The target was a four helix bundle protein from Bacteroides, possibly a single domain of it: MAAHSFEDLVVWQKAHQYVITVYIMTKQYPKEEMFGLVNQLRRAAASITANIAEGFVRTGNREKLRFYNISQGSLEETKNFLILSKDLGYISSSVKDDLYAQASVIGKMLNAYCRELSKTI

The starting binder was a nanobody (VHH) of 119 residues: QLQLQESGPGLVKPSETLSLTCTVSGGSVSSSHALWGWIRQPPGKGLEWIGHIFSDGSTVYEPSLENRVTISVDTSKNQFSLKLSSVTAADTAVYYCAREGGLEGLYHRGQGTLVTVSS

Here is the predicted structure of the unmutated complex.
């Protein structure tokens, strides 16, 4: 039973839920951040899943690795903005820690995929 | 054809360790690009991801279970295993072992085994 779409990937499923949580959480940020931090954090979050989906359909391992590397970078960018969001007082330490833990799971899975792809290049 | 078969006790006492083994046939547990994992379905609930082990031995676990779960591989027996410590009634579920192939998107799941946590 092979996966038929990126939706079957556990890493995508975990990342998708993380993105939804980021979107919901950022609704509570100050209105002056809507075109600042909120926009930047949501863009970075959405890029995580978009690049997983694009990497999935690529036929070459080097191309797959390129997209998964972009996803890794976007994930780290969201972790930076979570720290900033907490330090600015927009989210509590417990909310930041919960999302950071979710991001860490996604990151470990992406890192493992990238390591396996690198062995074939 | 790759096949996965769960085995282990169906009844575990509270506070003890749930231990299951997945036997892989028609393929190798050492296969590159493969993730070997465990999922479960508690009665009346959806599937819950437990964790995966990668070919390099690294593991990723569901954060809520991380301090109680260990997944390991025995290459000599072509098996991988789940240990879940300090179980409660909430850990009663059908447990499935699974293979996910990140490069090819391959997904295989065993038939599942019911584990009941009860005195």
């Amino acid at each position: 039973m092979a996966a038929h779409s990126f939706e079957d990937l556990v890493v995508w499923q975990k990342a998708h839920q993380y993105v939804i949580t980021v979107y919901i959480m950022t609704k509570q940020y100050p209105k002056e951040e809507m075109f600042g931090l909120v926009n930047q954090l949501r863009r970075a979050a959405a890029s995580i899943t978009a690049n997983i989906a694009e990497g999935f359909v690529r036929t070459g391992n080097r191309e797959k690795l390129r997209f998964y590397n972009i996803s890794q970078g976007s994930l780290e960018e969201t972790k930076n903005f979570l720290i900033l969001s907490k330090d600015l007082g927009y989210i509590s330490s417990s909310v930041k820690d919960d999302l950071y833990a979710q991001a860490s799971v996604i990151g470990k899975m992406l890192n493992a995929y990238c390591r396996e792809l690198s062995k074939t290049i | 054809q790759l096949q996965l078969q769960e085995s282990g006790p169906g009844l575990v006492k509270p506070s003890e360790t749930l231990s299951l083994t997945c036997t892989v046939s028609g393929g190798s547990v050492s296969s590159s690009h493969a993730l070997w994992g465990w999922i479960r379905q508690p009665p009346g609930k959806g599937l819950e991801w437990i964790g995966h082990i990668f070919s390099d031995g690294s593991t990723v676990y569901e954060p809520s279970l991380e301090n109680r779960v260990t997944i390991s591989v025995d290459t000599s027996k072509n098996q991988f295993s789940l240990k879940l410590s300090s179980v409660t009634a909430a850990d009663t579920a059908v447990y499935y072992c699974a293979r996910e192939g990140g490069l090819e998107g391959l997904y295989h799941r065993g038939q599942g085994t019911l584990v009941t946590v009860s005195s």

The site combined the target's N-terminal loop, Met1 to Ala3, with helical surface around Val10 and Lys14 and from Val105 to Thr120. The nanobody's CDR3 loop lay along the N-terminal segment, while CDR1 and CDR2 met the region around target Arg115 and Glu116. Its framework also took part: Trp49 rested on target Val10, Lys14, Val105 and Met109, and Glu62 formed a salt bridge with Lys14. Residues are numbered sequentially along each chain, without an antibody numbering scheme.

All structures and binding effects described here, however plausible, were computed and not measured. Each mutant was built on the current lead, initially the starting design, and compared with it.

D56T+L106M changed two distant parts of the binder. Asp56 in CDR2 had formed a salt bridge with target Arg115, and Leu106 in CDR3 had rested against target Ala2. The mutant ranked lower and could not be placed reliably on the target. Threonine lacks the charge to pair with arginine, a possible cost, although the two effects could not be separated.

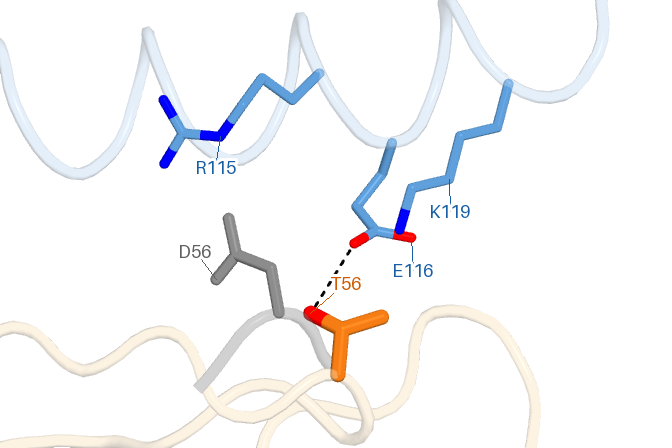
D56T near target Arg115, Glu116 and Lys119, with the old side chain in gray, the new one in orange and target residues in blue. Only one of the repeated predictions is pictured each time, with dashes for its possible hydrogen bonds; the text goes by what most predictions agree on, which may be fewer bonds.

D56Q+V60Y replaced the same aspartate along with binder Val60, which had nestled among target Val105, Lys108 and Met109. Predicted binding fell sharply, and no dependable structure emerged. A tyrosine ring may have been too large for a helical surface that accommodated valine, compounding the loss of charge.

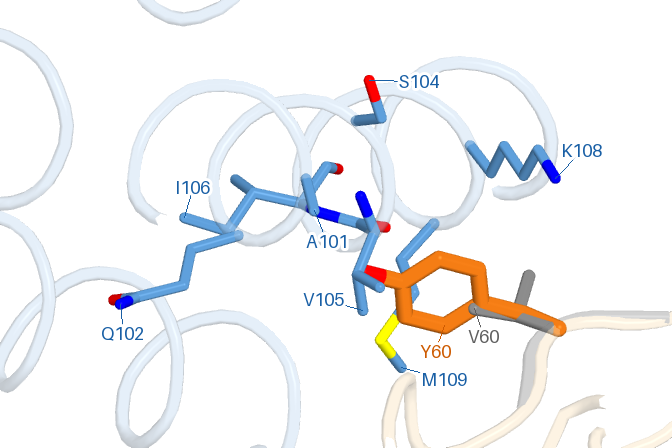
V60Y, laid onto the earlier design's pose, beside target Val105, Lys108 and Met109.

H33N+H52Y exchanged two binder histidines. His33 in CDR1 had hydrogen-bonded with target Glu116 and touched Thr120, while His52 in CDR2 had leaned on target Val10. This pair ranked below the current lead. Its geometry was uncertain, but asparagine might have offered too little surface, or tyrosine might have crowded Val10.

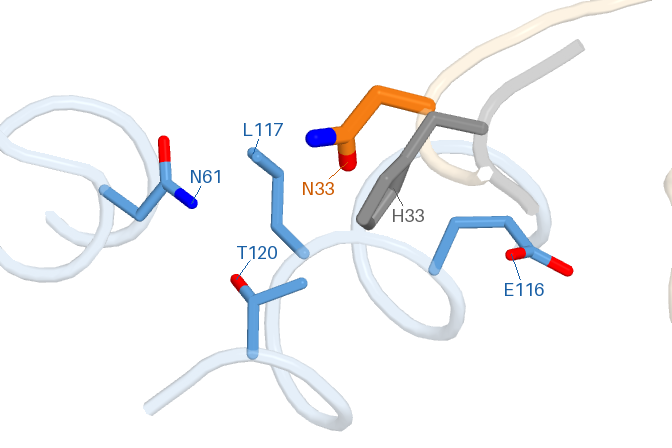
H33N with target Glu116, Leu117 and Thr120.

L106D+Y107D put two aspartates in CDR3, where Leu106 had contacted target Ala2 and Tyr107 had shared a backbone hydrogen bond with target Met1. The change was predicted to diminish binding, and the new contacts were unresolved. Two adjacent short, charged side chains may have been a poor match for the target's nonpolar first residues.

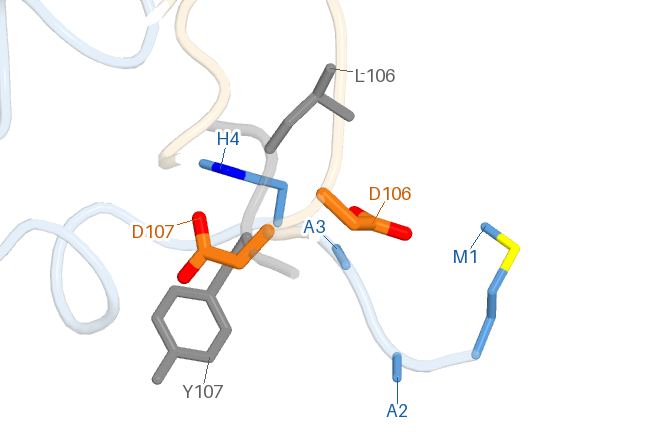
L106D and Y107D alongside target Met1, Ala2, Ala3 and His4.

L103I+G105D also altered CDR3. Leu103 had lain against target Leu117, and the backbone of Gly105 had bonded to that of target Ala3. The mutant ranked lower, with no trustworthy pose to show why. Isoleucine branches closer to the backbone than leucine, and aspartate is costly to bury, so either could have disturbed the loop.

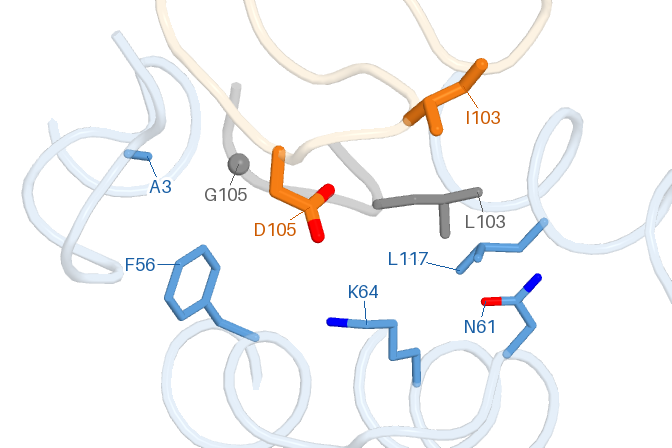
L103I and G105D, laid onto the earlier design's pose, with target Ala3, Phe56, Lys64 and Leu117.

S32H enlarged a CDR1 serine that had only grazed target Glu116. The ranking was essentially unchanged, and the mutation was not kept. Histidine made the same marginal contact, suggesting that this position lay at the rim of the interface.

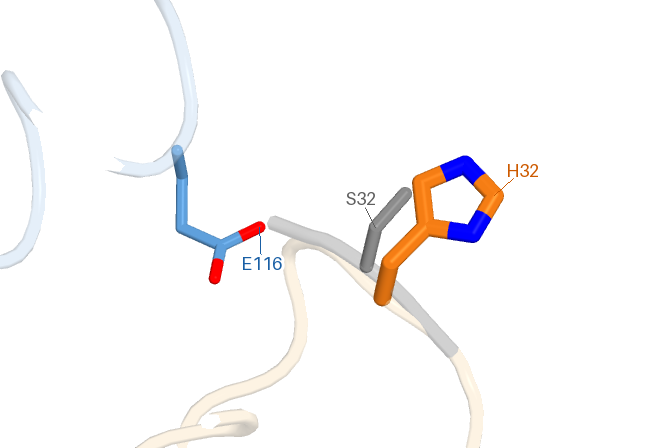
S32H next to target Glu116.

D56Q, now alone, replaced the binder's salt-bridge partner for target Arg115 with a longer, neutral amide. It ranked lower and yielded no reliable complex. The charge pair probably helped in this version of the binder, and the steeper fall of D56Q+V60Y implied that Tyr60 had carried a penalty of its own.

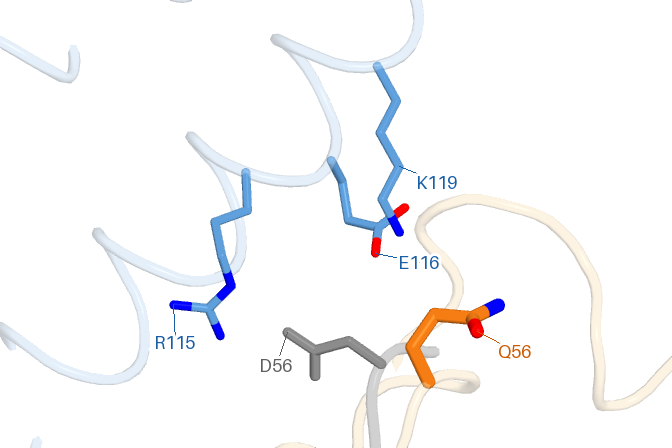
D56Q, laid onto the earlier design's pose, near target Arg115, Glu116 and Lys119.

S55Y substituted the CDR2 serine that had hydrogen-bonded to target Glu116. Predicted binding diminished, and the binder's placement became uncertain. Both side chains bear a hydroxyl, but tyrosine holds it much farther from the backbone and probably could not make the same bond.

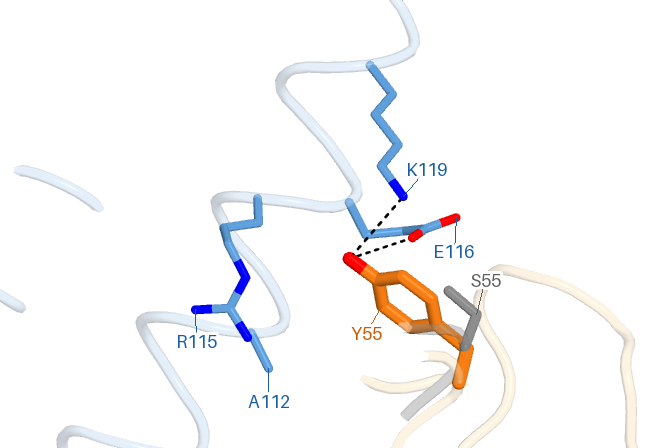
S55Y with target Ala112, Arg115, Glu116 and Lys119.

E100M+Y107I altered both ends of CDR3. Glu100 had touched target Leu9 and Val10 and hydrogen-bonded to Tyr113 and the Val10 backbone, while binder Tyr107 had bonded to the backbone of target Met1. The mutant ranked far lower, and its contacts could not be assigned. Methionine resembles glutamate in length but cannot reproduce its hydrogen bonding, which offered one plausible explanation.

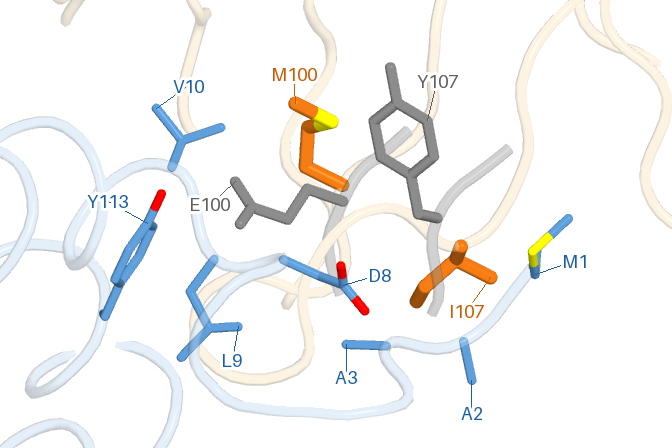
E100M and Y107I with target Met1, Ala3, Asp8, Leu9, Val10 and Tyr113.

G102L+Y107I combined the same replacement of Tyr107 with a leucine at binder Gly102, which had scarcely reached target Tyr68 and Tyr113. This mutant ranked higher and became the current lead. Leu102 settled against target Tyr113 and Glu116, and Ile107 against Ala3 and Asp8. Elsewhere, binder His33 gained a hydrogen bond to target Glu116, and binder Glu100 lost its bond to the Val10 backbone. Added nonpolar packing probably explained the gain, though neither mutation could be credited alone. Since Ile107 was acceptable here, E100M looked the likelier cause of the previous drop.

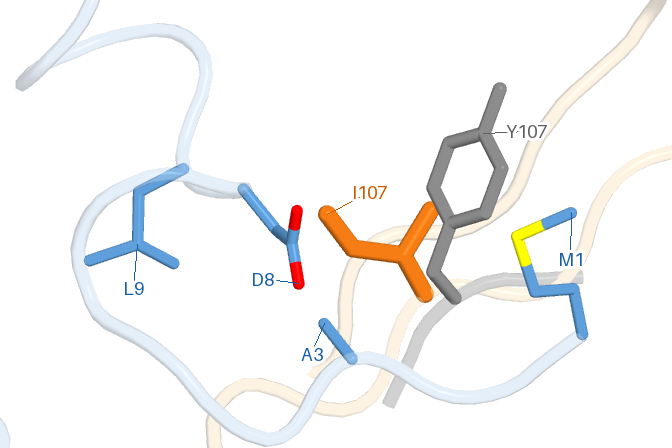
Y107I among target Met1, Ala3, Asp8 and Leu9.

G105N added a side chain at binder Gly105, which in the new lead only brushed target Ala3, Leu9 and Phe56. The mutant ranked about level and was set aside. Asn105 lay against Phe56 and hydrogen-bonded to its backbone and to target Lys64, while binder Phe54 lost contact with target Met109. The new bonds may only have repaid the cost of stripping water from the amide.

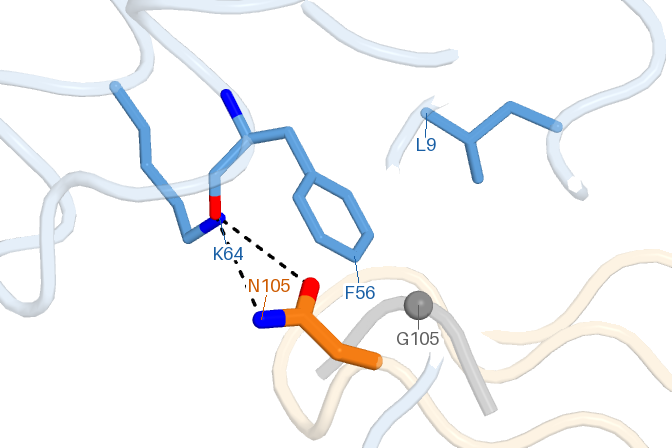
G105N with target Leu9, Phe56 and Lys64.

S55K+E100V changed two hydrogen-bonding binder residues. Ser55 had bonded to target Glu116, and Glu100 still bonded to target Tyr113 while touching Leu9. A large loss of binding was predicted, with no credible pose. Both mutants lacking Glu100 had now fared very badly, suggesting a need for its polar group, although each carried a second mutation.

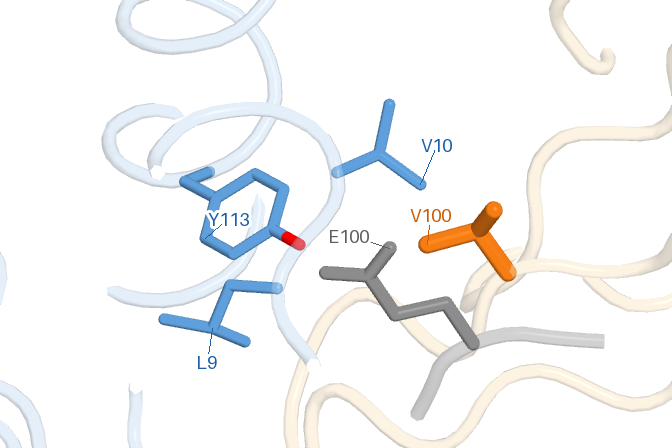
E100V beside target Leu9, Val10 and Tyr113.

E104L+I107F replaced binder Glu104, which had skimmed target Phe56, and Ile107, which had fitted against target Ala3 and Asp8. It ranked lower than the current lead. Leu104 remained peripheral, and Phe107 made only glancing contact with target Met1 to Ala3. Binder Phe54 and Leu103 also parted from target Met109 and Leu117, respectively. A flat ring seemed to suit position 107 less well than a compact, branched side chain.

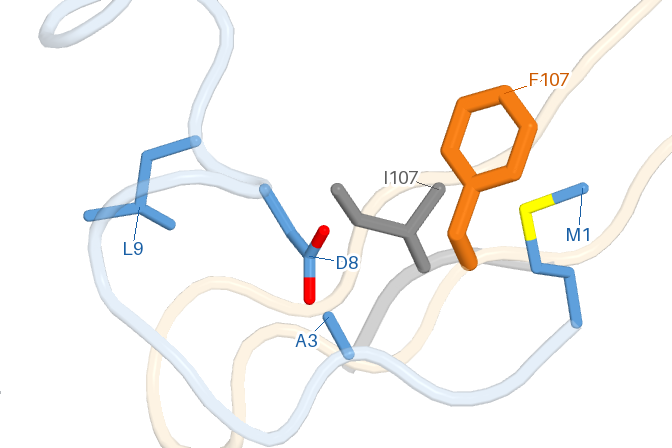
I107F near target Met1, Ala3, Asp8 and Leu9.

S58P+L106I changed binder Ser58, which by then had no stable contact with the target, and Leu106, still against target Ala2. The ranking dropped steeply, and the complex could not be modelled with confidence. Proline restricts the backbone and removes an amide hydrogen, so it may have distorted CDR2, but a contribution from isoleucine could not be excluded.

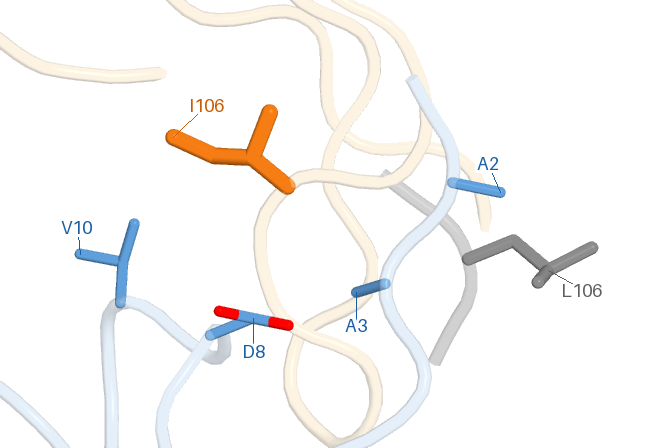
L106I, laid onto the earlier design's pose, with target Ala2, Ala3, Asp8 and Val10.

L106E exchanged that same leucine beside target Ala2 for glutamate. The mutation was predicted to boost binding and was carried into the current lead. Glu106 still touched Ala2, while binder Leu102 gained contact with target Ala112 and binder Leu103 with target Glu116. In CDR2, Phe54 and Val60 left target Met109, and Asp56 lost its salt bridge to Arg115. The local contact did not explain the gain. Possibly a long polar side chain suited a partly exposed position and let CDR3 settle closer.

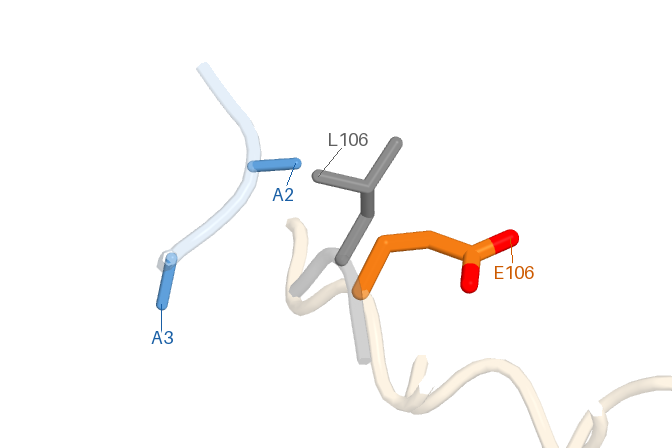
L106E next to target Ala2 and Ala3.

L103R+I107V altered two aliphatic CDR3 residues. Leu103 had covered target Glu116, Leu117 and Thr120, and Ile107 had spanned target Ala3 and Asp8. This mutant ranked far below the current lead. Arg103 lay against target Asn61 instead, and Val107 kept only Asp8. Binder Pro63 and Leu102 lost target Ala101 and Ala112, respectively, and new contacts from binder His33, Leu35 and Trp49 evidently did not compensate. Poorer nonpolar packing at one or both mutated positions was the likely cause.

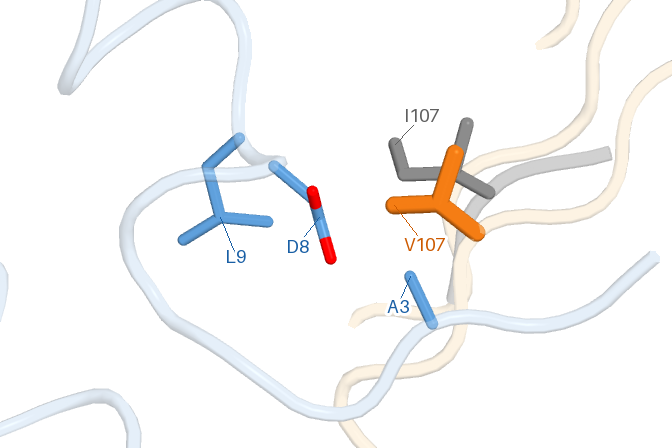
I107V with target Ala3, Asp8 and Leu9.

L35V+G105H shortened one binder residue and enlarged another. Leu35 in CDR1 had made only faint contact with target Met109 and Ala112, as had Gly105 with target Ala3, Leu9, Phe56 and Tyr113. The pair ranked higher, and both mutations entered the current lead. Val35 had no consistent partner, whereas His105 sat among target Leu9, Phe56, Tyr68 and Tyr113, hydrogen-bonding to Tyr68 and, backbone to backbone, to Ala3. Binder Trp49 also gained contact with target Met109. A ring able both to pack and to hydrogen-bond plausibly suited this aromatic pocket better than asparagine had, although G105H was not tested alone.

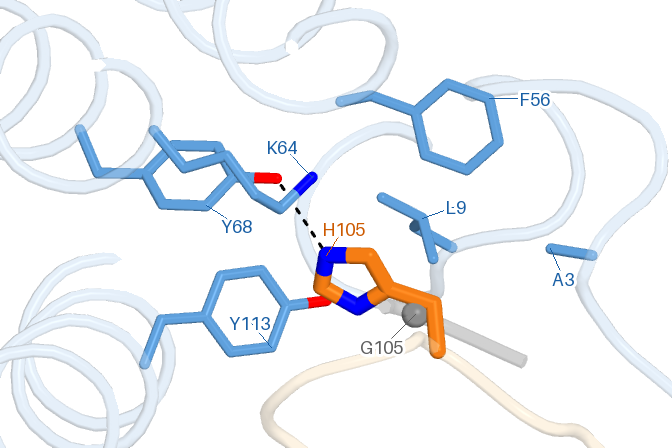
G105H among target Ala3, Leu9, Phe56, Tyr68 and Tyr113.

H52I placed a branched aliphatic side chain where binder His52 had rested on target Val10. Predicted binding diminished greatly. Ile52 contacted target Met109 instead of Val10. Together with the earlier mutant containing H52Y, this suggested that histidine's particular size and polarity mattered more than added hydrophobicity.

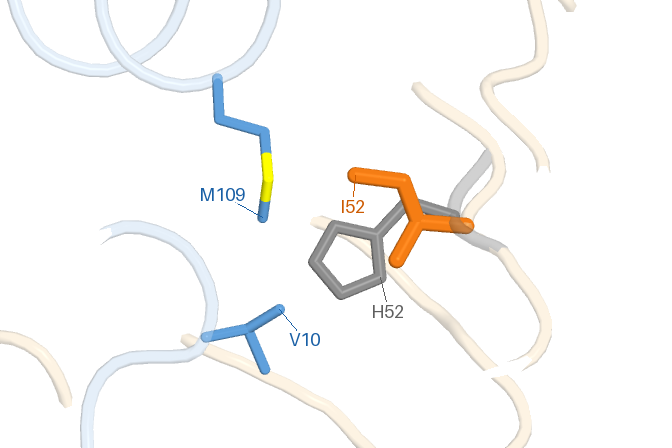
H52I with target Val10 and Met109.

The best design overall carried L35V+G102L+G105H+L106E+Y107I. It ranked far higher than the start, and its interface was predicted with confidence.

Its sequence was: QLQLQESGPGLVKPSETLSLTCTVSGGSVSSSHAVWGWIRQPPGKGLEWIGHIFSDGSTVYEPSLENRVTISVDTSKNQFSLKLSSVTAADTAVYYCAREGLLEHEIHRGQGTLVTVSS

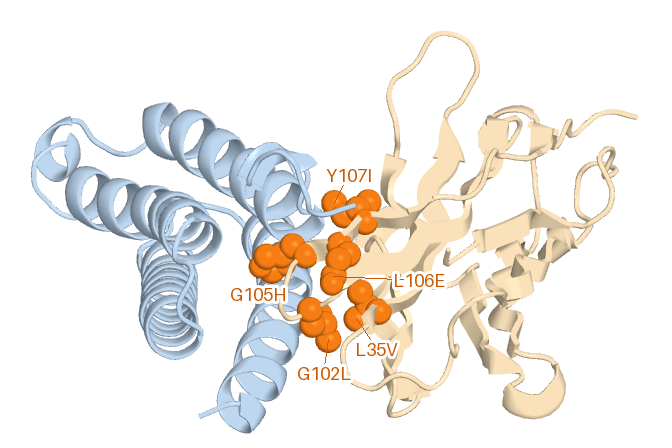
The whole final complex, with the target in pale blue, the binder in pale orange and side chains that differ from the start as orange spheres.

Against this target, the predictions favored a CDR3 that packed closely against both the helices and the N-terminal segment. Leucines at binder positions 102 and 103 covered the target helix from Ala112 to Thr120, His105 occupied the pocket lined by target Leu9, Phe56, Tyr68 and Tyr113, and Ile107 fitted against target Ala3 and Asp8. Glutamate was favored at binder position 100, where it hydrogen-bonded to Tyr113, and at 106, for less evident reasons. Outside CDR3, binder Trp49, Val60 and Pro63 supplied nonpolar surface around target Val105, while binder His52, Phe54 and Glu62 met target Val10, Ala112 and Lys14, respectively.

The predictions disfavored isoleucine at binder position 52, tyrosine at 55 or 60, and loss of the charge at 56 while its salt bridge was present. Less certainly, because the mutations came in pairs, they also disfavored a nonpolar residue at 100, proline at 58, arginine at 103, and phenylalanine or valine in place of Ile107. New hydrogen bonds or greater hydrophobicity did not by themselves ensure a higher rank, and the side chains favored were generally those whose shape matched the target surface beside them.